# An antibody Fv against a YlxR domain, edit by edit

Let's begin with the surface that the antibody covered. It belonged to a YlxR domain-containing protein from Actinomycetota, and it was largely helical, bordered by loops and a little strand. Arginine and lysine side chains lay across it, alongside a small hydrophobic patch and a few polar and acidic groups.

The target sequence: MNPVRTCIGCRSRSQKNVLLRIVSVDSQVVVDVNAVLPGRGAWIHPTRACFDSAVKRRAFGRAFRVSSSLDTQPLENRLNG

The starting Fv: VH: QVQLVQSGAEVKKPGSSVKVSCKASGYTYSDVFFHWVRQAPGQGLEWMGEIFLEDGQPDYNQRFKGRVTITADESTSTAYMELSSLRSEDTAVYYCARVVLSDDSTEDIWGQGTLVTVSS VL: DIVMTQTPLSLSVTPGQPASISCRSSQSLKQSSRFTFLHWYLQKPGQSPQLLIYEVSNRASGVPDRFSGSGSGTDFTLKISRVEAEDVGVYYCMQSKESPFTFGQGTKLEIK

In silico complex, binder last:
Amino acid sequence: MNPVRTCIGCRSRSQKNVLLRIVSVDSQVVVDVNAVLPGRGAWIHPTRACFDSAVKRRAFGRAFRVSSSLDTQPLENRLNG
Amino acid sequence: QVQLVQSGAEVKKPGSSVKVSCKASGYTYSDVFFHWVRQAPGQGLEWMGEIFLEDGQPDYNQRFKGRVTITADESTSTAYMELSSLRSEDTAVYYCARVVLSDDSTEDIWGQGTLVTVSS
Amino acid sequence: DIVMTQTPLSLSVTPGQPASISCRSSQSLKQSSRFTFLHWYLQKPGQSPQLLIYEVSNRASGVPDRFSGSGSGTDFTLKISRVEAEDVGVYYCMQSKESPFTFGQGTKLEIK
């Protein structure tokens, strides 16, 4: 049985195994492959649509409780297709 | 049809505070930002800050930190901006603007503006 | 803070003629491979500002196709192919890439 999490891009609930855990490290949005990195985390589908939605809605800053801009390139490099 | 209606003009003494309201009417979304922008007489636009209606989380232009407080009431779709320790250079028209973030569309709707005059 | 610089600050145009307004940012406004958060607003005399162009080149709802935006990185242009009397007002570029959001100084467009 896979736990369910909410994607911050599309805001839909999905099984954890299809989502990426992401954290903020040094003003970057970093993928936490093994879900072991400390800090406030969020979950996202590794899709262009969910990433673009999260960028436009400024969802990363709100999810991590930061007002500074975040470099999303590390996450963008991990998108499927 | 959505409109933003702001509270009326105010005349204030230096050192006092002002609170401007901005109410969205018509069909509204909670997935929206309210922005506050001011314009001194004959001057350009200056962004003061924003608040996300759904979570009540504000973000401020640091030049106003300590003097500005932005709040929102989701149940009435109303945002508020309070500016304290007023000075004559705070004389301006204060605008609220709403950005709706549904889907991929961006829509801006601006209030009519509120003149705040800070005099002697 | 990202500084936004507009040129010219004032523009007088004969009806039917083109107009072009430049905006330069002190930093790149590119947020991702798809998004550059540069926008244009028009403030007509006695009115509140209104969105004209968002994300460099997308016209807001109801904006005529004689308005177009272009540019990349730090250098952006608003063009009006044929200026009409209703186009008078002050044009502002604005960035929403990072807080605080900042506006250009404005370009006043007048009809000659």

Every structure and outcome here came from computation, and none was measured at the bench. Numbering runs sequentially along each chain. I'll mark antibody residues VH or VL, so a residue without a prefix is the target's. Each variant was made from the best design so far, which I'll call the template.

At the start, VH faced the arginines R11, R57, R58 and R62, meeting them with acidic and hydrophobic side chains. The first CDR loop of VL lay across F51 and V55 and made polar contacts with R48, D52, L70 and E76.

## VH L101F

Replacing leucine with phenylalanine in CDR-H3, VH L101F, left predicted affinity about where it was. The leucine had rested against R57, whereas the ring only grazed K56. That looked like a poorer contact, so the contacts alone didn't explain the tie. The template stayed as it was.

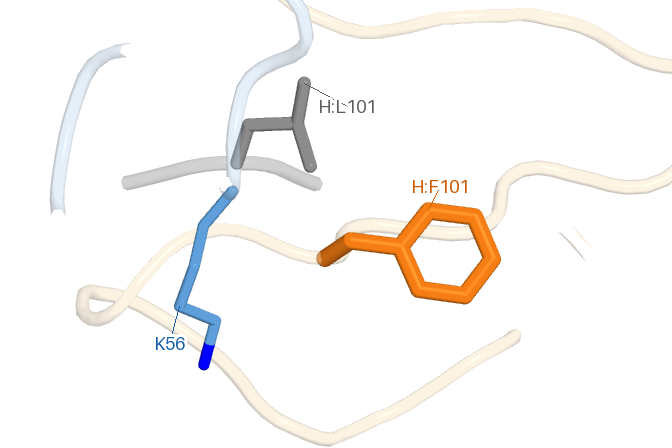
VH L101F near target K56, with the old binder laid onto the new pose, the old side chain in gray, the new one in orange and the target in blue. These views use one predicted model apiece and draw its polar contacts as dashes; some don't hold up in repeat predictions, and the text doesn't count them.

## VL S32T

VL S32T, in CDR-L1, was about equal to the template by the score. Serine had sat against F51. Threonine, which keeps the hydroxyl and adds a methyl group, reached V55 as well, and elsewhere VH F33 came to lean on R57. There seemed to be room for the methyl but little reward for it, and the serine stayed.

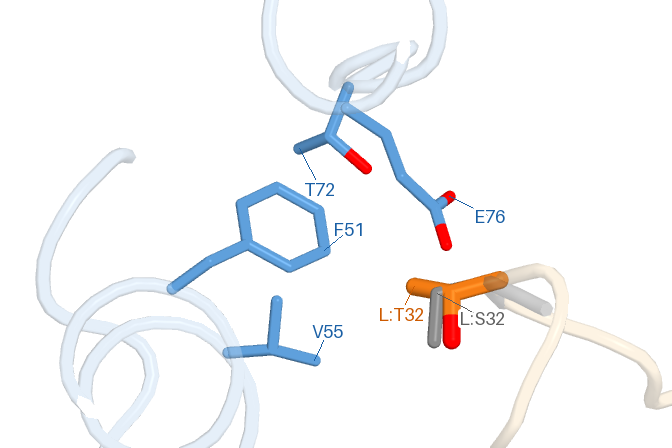
VL S32T with target F51, V55, T72 and E76.

## VH T106Y and VL S33N

With VH T106Y and VL S33N together, predicted affinity fell steeply. In the template, VH T106 had only brushed K56, while VL S33 had hydrogen-bonded to R48 and E76, holding the latter through its backbone too. The variant could not be placed reliably on the target, so there were no new contacts to read. Asparagine may have been too long for the serine's network, or tyrosine too bulky for CDR-H3. Neither edit was kept.

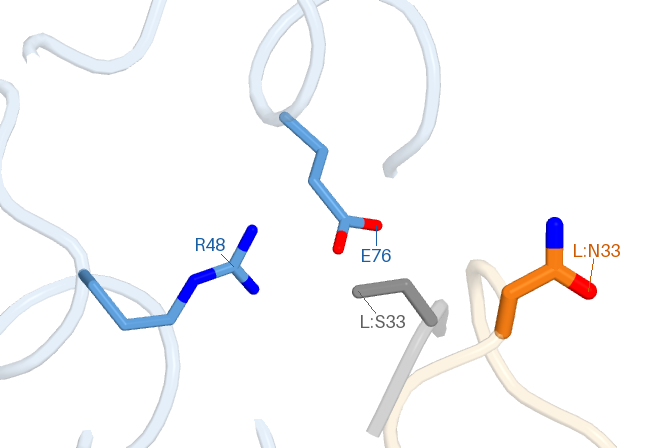
VL S33N near target R48 and E76, with the variant laid onto the earlier design's pose.

## VH F52L

VH F52L, in CDR-H2, was expected neither to help nor to hurt. Leucine lay against R62 just as phenylalanine had, and the backbone of VH Q57 picked up a hydrogen bond to that arginine. A nonpolar surface was apparently enough here, with or without a ring. The template kept its phenylalanine.

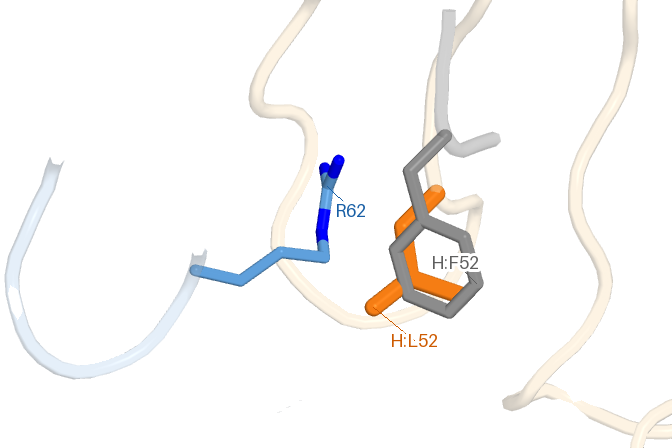
VH F52L beside target R62.

## VH F33Y and VH D55G

The variant carrying VH F33Y and VH D55G was superior by the score. Tyrosine preserved the phenylalanine's packing against R58 and added a hydrogen bond to R62. VH D55 had only skimmed R62, and the glycine made no lasting contact. Over in CDR-H3, VH D103 gained a hydrogen bond to S53.

It is tempting to credit the new hydroxyl, but glycine could also have let CDR-H2 relax, and the edits were never separated. Both went into the new template.

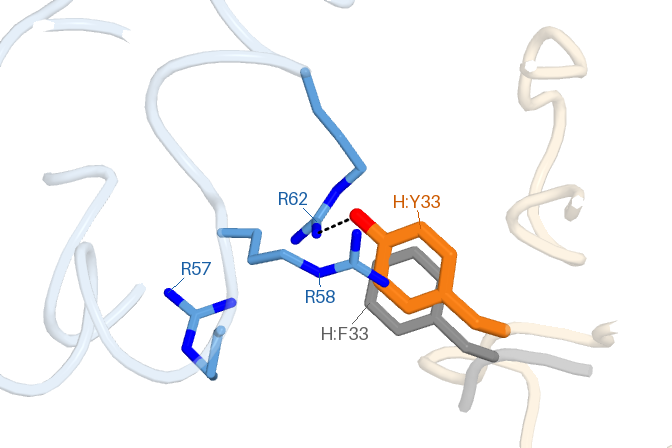
VH F33Y with target R57, R58 and R62.

## VH D31E

Predicted affinity rose with VH D31E, in CDR-H1. Aspartate had formed salt bridges with R11 and R57. Glutamate kept those, bridged to R62 as well, and lay along R11. Notice that the charge was unchanged, so the likely advantage was the reach of an extra methylene among the arginines. This variant became the template.

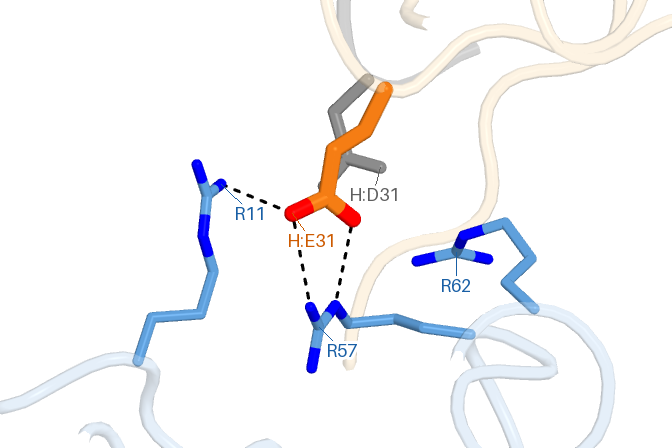
VH D31E among target R11, R57 and R62.

## VL E55Q

VL E55Q, in CDR-L2, was expected to hurt. Glutamate had lain against K56 and formed a salt bridge with it, while glutamine hardly met the lysine. VH S105 and VH T106 also lost their hydrogen bonds to K56, although the backbone of VH D103 gained one. Since the two side chains are nearly the same size, the charge probably mattered, perhaps by holding the lysine where CDR-H3 could reach it. The glutamate stayed.

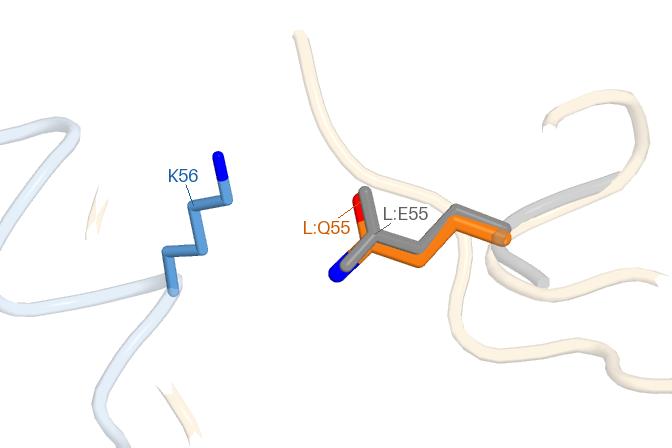
VL E55Q beside target K56.

## VH Y33H

VH Y33H was far inferior by the score. In the template, tyrosine had pressed against R58 and R62 and hydrogen-bonded to R62. Histidine offered only a hydrogen bond to R58. Arginine's flat guanidinium group and long aliphatic stem both sit well on a broad aromatic face, and the smaller, more polar ring was probably a poor substitute. The edit was dropped.

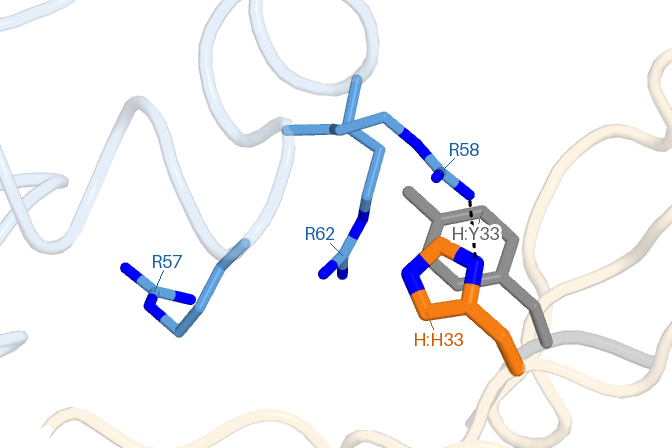
VH Y33H with target R57, R58 and R62.

## VL Q31R

Predicted affinity held roughly steady with VL Q31R. Glutamine had hydrogen-bonded to S69 and the backbone of L70, whereas arginine lay against V55 and S69. Packing may have made up for the lost hydrogen bonds, and the template was unchanged.

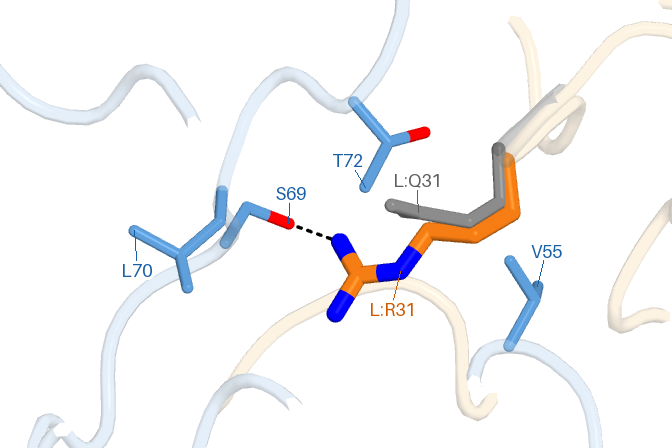
VL Q31R with target V55, S69, L70 and T72.

## VL S32A

VL S32A was expected to hurt badly. Alanine still touched F51, as serine had, but the binder shifted on the target. VH L101 lost its packing against K56, and VH S105 and VH T106 lost their hydrogen bonds to it.

Recall that threonine had been tolerated here. A small side chain with a hydroxyl may have helped to set the shape of CDR-L1, and with it the whole pose, though the local contacts didn't show how. The serine was retained.

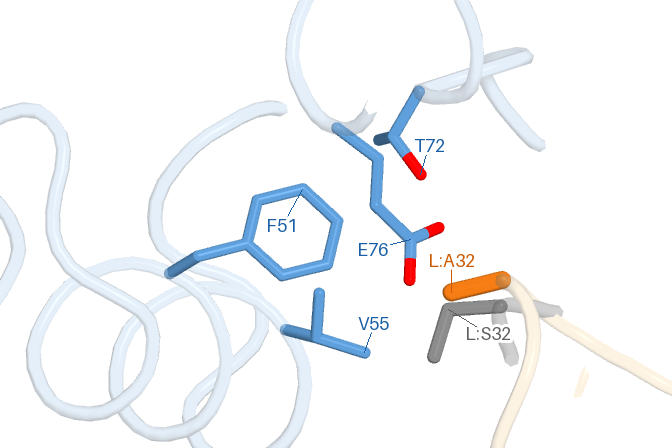
VL S32A with target F51, V55, T72 and E76.

## VH E31Y and VL S32Y

Pairing VH E31Y with VL S32Y made predicted affinity fall sharply. The template's glutamate had bridged R11, R57 and R62, and its serine had nestled against F51, but the variant gave no trustworthy pose. One edit removed a charge facing arginines, and the other put a large ring in a small residue's place. Either or both could have been responsible, and both were discarded.

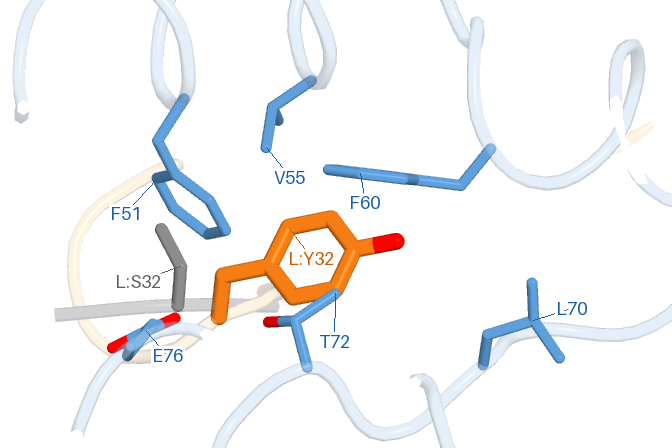
VL S32Y with target F51, V55, F60, L70, T72 and E76.

## VH S105D

By the score, VH S105D in CDR-H3 was greatly inferior. The serine's backbone had hydrogen-bonded to K56, while aspartate made only glancing contact. VH L101 also came away from K56, and VH E31 lost its salt bridge to R57. You might expect an acid to suit a nearby lysine, but this contact ran through the backbone, and aspartate may have changed the loop shape that presented it. The template kept serine.

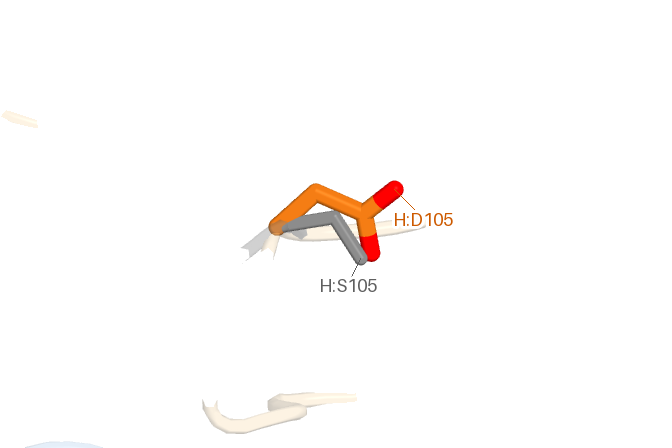
VH S105D, with no target residue near enough to be drawn.

## VH Y33I

With VH Y33I, predicted affinity fell a long way. Tyrosine had engaged both R58 and R62, but with isoleucine the complex could not be modelled with confidence. Taken with phenylalanine and histidine, this suggested that the position favored a flat, six-membered aromatic ring, and that hydrophobicity alone was not enough. Tyrosine remained.

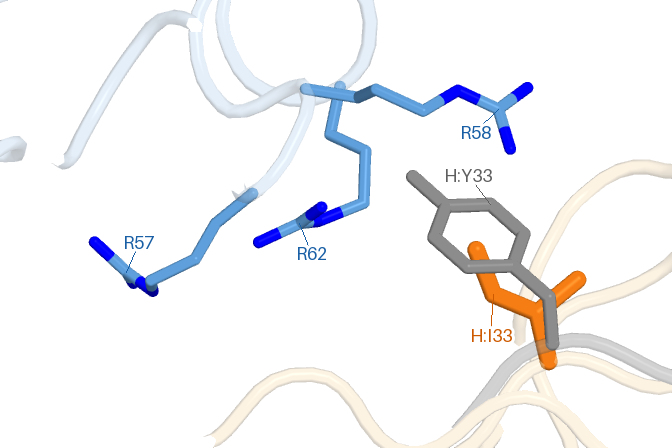
VH Y33I near target R57, R58 and R62, with the variant laid onto the earlier design's pose.

## VH L101W and VL F101W

VH L101W and VL F101W together were expected to hurt severely. In the template, VH L101 had fitted against K56, R57 and R58, and VL F101 against R58. The VH tryptophan merely brushed K56, and the VL tryptophan scarcely met R58. The hydrogen bonds from VH D103 to S53 and from VH T106 to K56 disappeared, as did the packing of VL E55 against K56.

Larger side chains thus made less contact, possibly because they crowded this part of the interface. The blame could not be divided between them, and neither was carried forward.

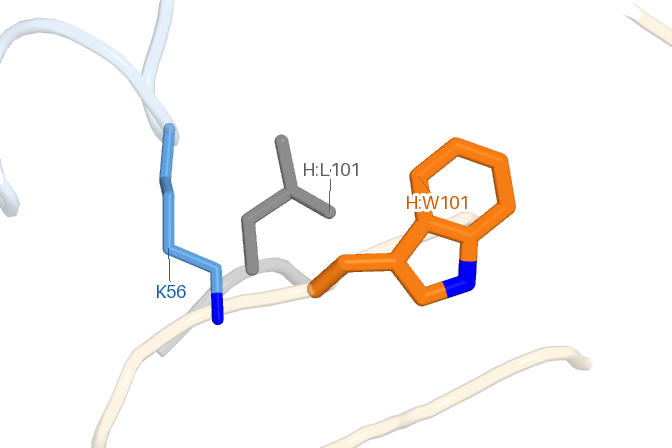
VH L101W near target K56, with the old binder laid onto the new pose.

## VL E98Q

VL E98Q, in CDR-L3, was expected to help. Glutamate had made only faint contact with S69, and glutamine was similarly light on S68 and S69. Elsewhere, VL R34 gained packing against D52. Those small changes didn't really explain the result, although an acid with no salt bridge to the target may have been costly to keep at the interface. The edit entered the template.

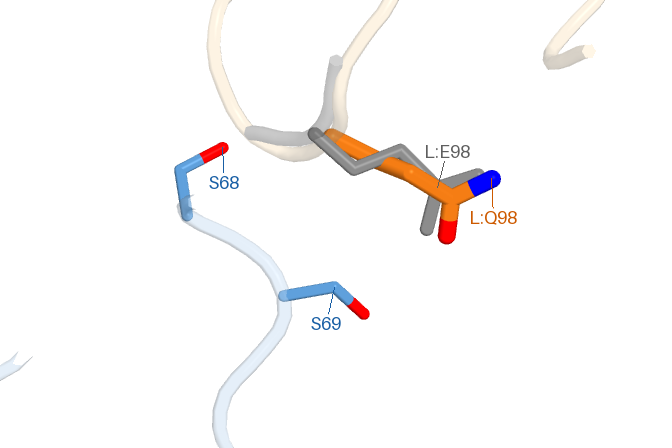
VL E98Q beside target S68 and S69.

## The resulting design

That variant was the best overall, and far superior to the start by the score. It carried VH D31E, VH F33Y, VH D55G and VL E98Q, and its interface was predicted with confidence.

Its sequence: VH: QVQLVQSGAEVKKPGSSVKVSCKASGYTYSEVYFHWVRQAPGQGLEWMGEIFLEGGQPDYNQRFKGRVTITADESTSTAYMELSSLRSEDTAVYYCARVVLSDDSTEDIWGQGTLVTVSS VL: DIVMTQTPLSLSVTPGQPASISCRSSQSLKQSSRFTFLHWYLQKPGQSPQLLIYEVSNRASGVPDRFSGSGSGTDFTLKISRVEAEDVGVYYCMQSKQSPFTFGQGTKLEIK

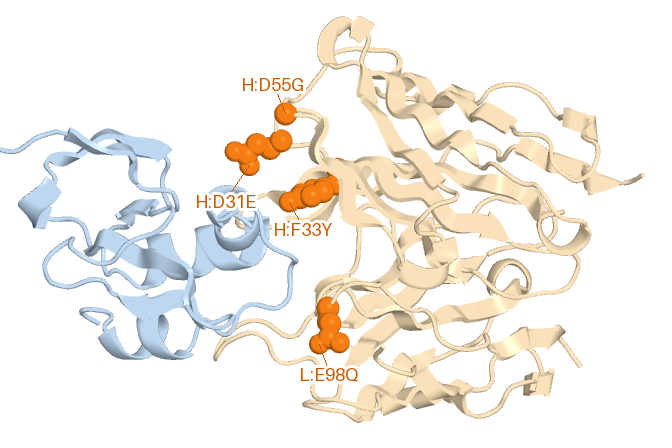
The whole final complex, with the target in pale blue, the binder in pale orange and the side chains that differ from the start as orange spheres.

## What this target wants from a binder

So what did the predictions favor? First, acids placed where they could pair with a basic side chain: VH E31 with R11 and R57, and VL E55 with K56. VH E50 and VH D103 also formed salt bridges, with R58 and R57 respectively, though neither was varied.

Second, they favored well-fitted packing against the arginines. That meant a broad aromatic ring at VH 33, tyrosine in the best design, and either phenylalanine or leucine at VH 52. VH L101 and VL F101 completed the packing around R58.

Third, they favored keeping the small polar residues of the loops: serine or threonine at VL 32 beside F51, and serine at VH 105 beside K56. VL S33 and VH T106 supplied further hydrogen bonds, while the unedited VL F35 and VL F37 covered V55.

The predictions argued against histidine or isoleucine at VH 33, alanine at VL 32 and a neutral amide at VL 55. They also disfavored the paired tyrosines at VH 31 and VL 32, the paired tryptophans at VH 101 and VL 101, and VH T106Y combined with VL S33N. Nor did they reward negative charge everywhere, since serine outranked aspartate at VH 105 and glutamine outranked glutamate at VL 98. Even on this basic surface, an acid was expected to help only where it reached a partner.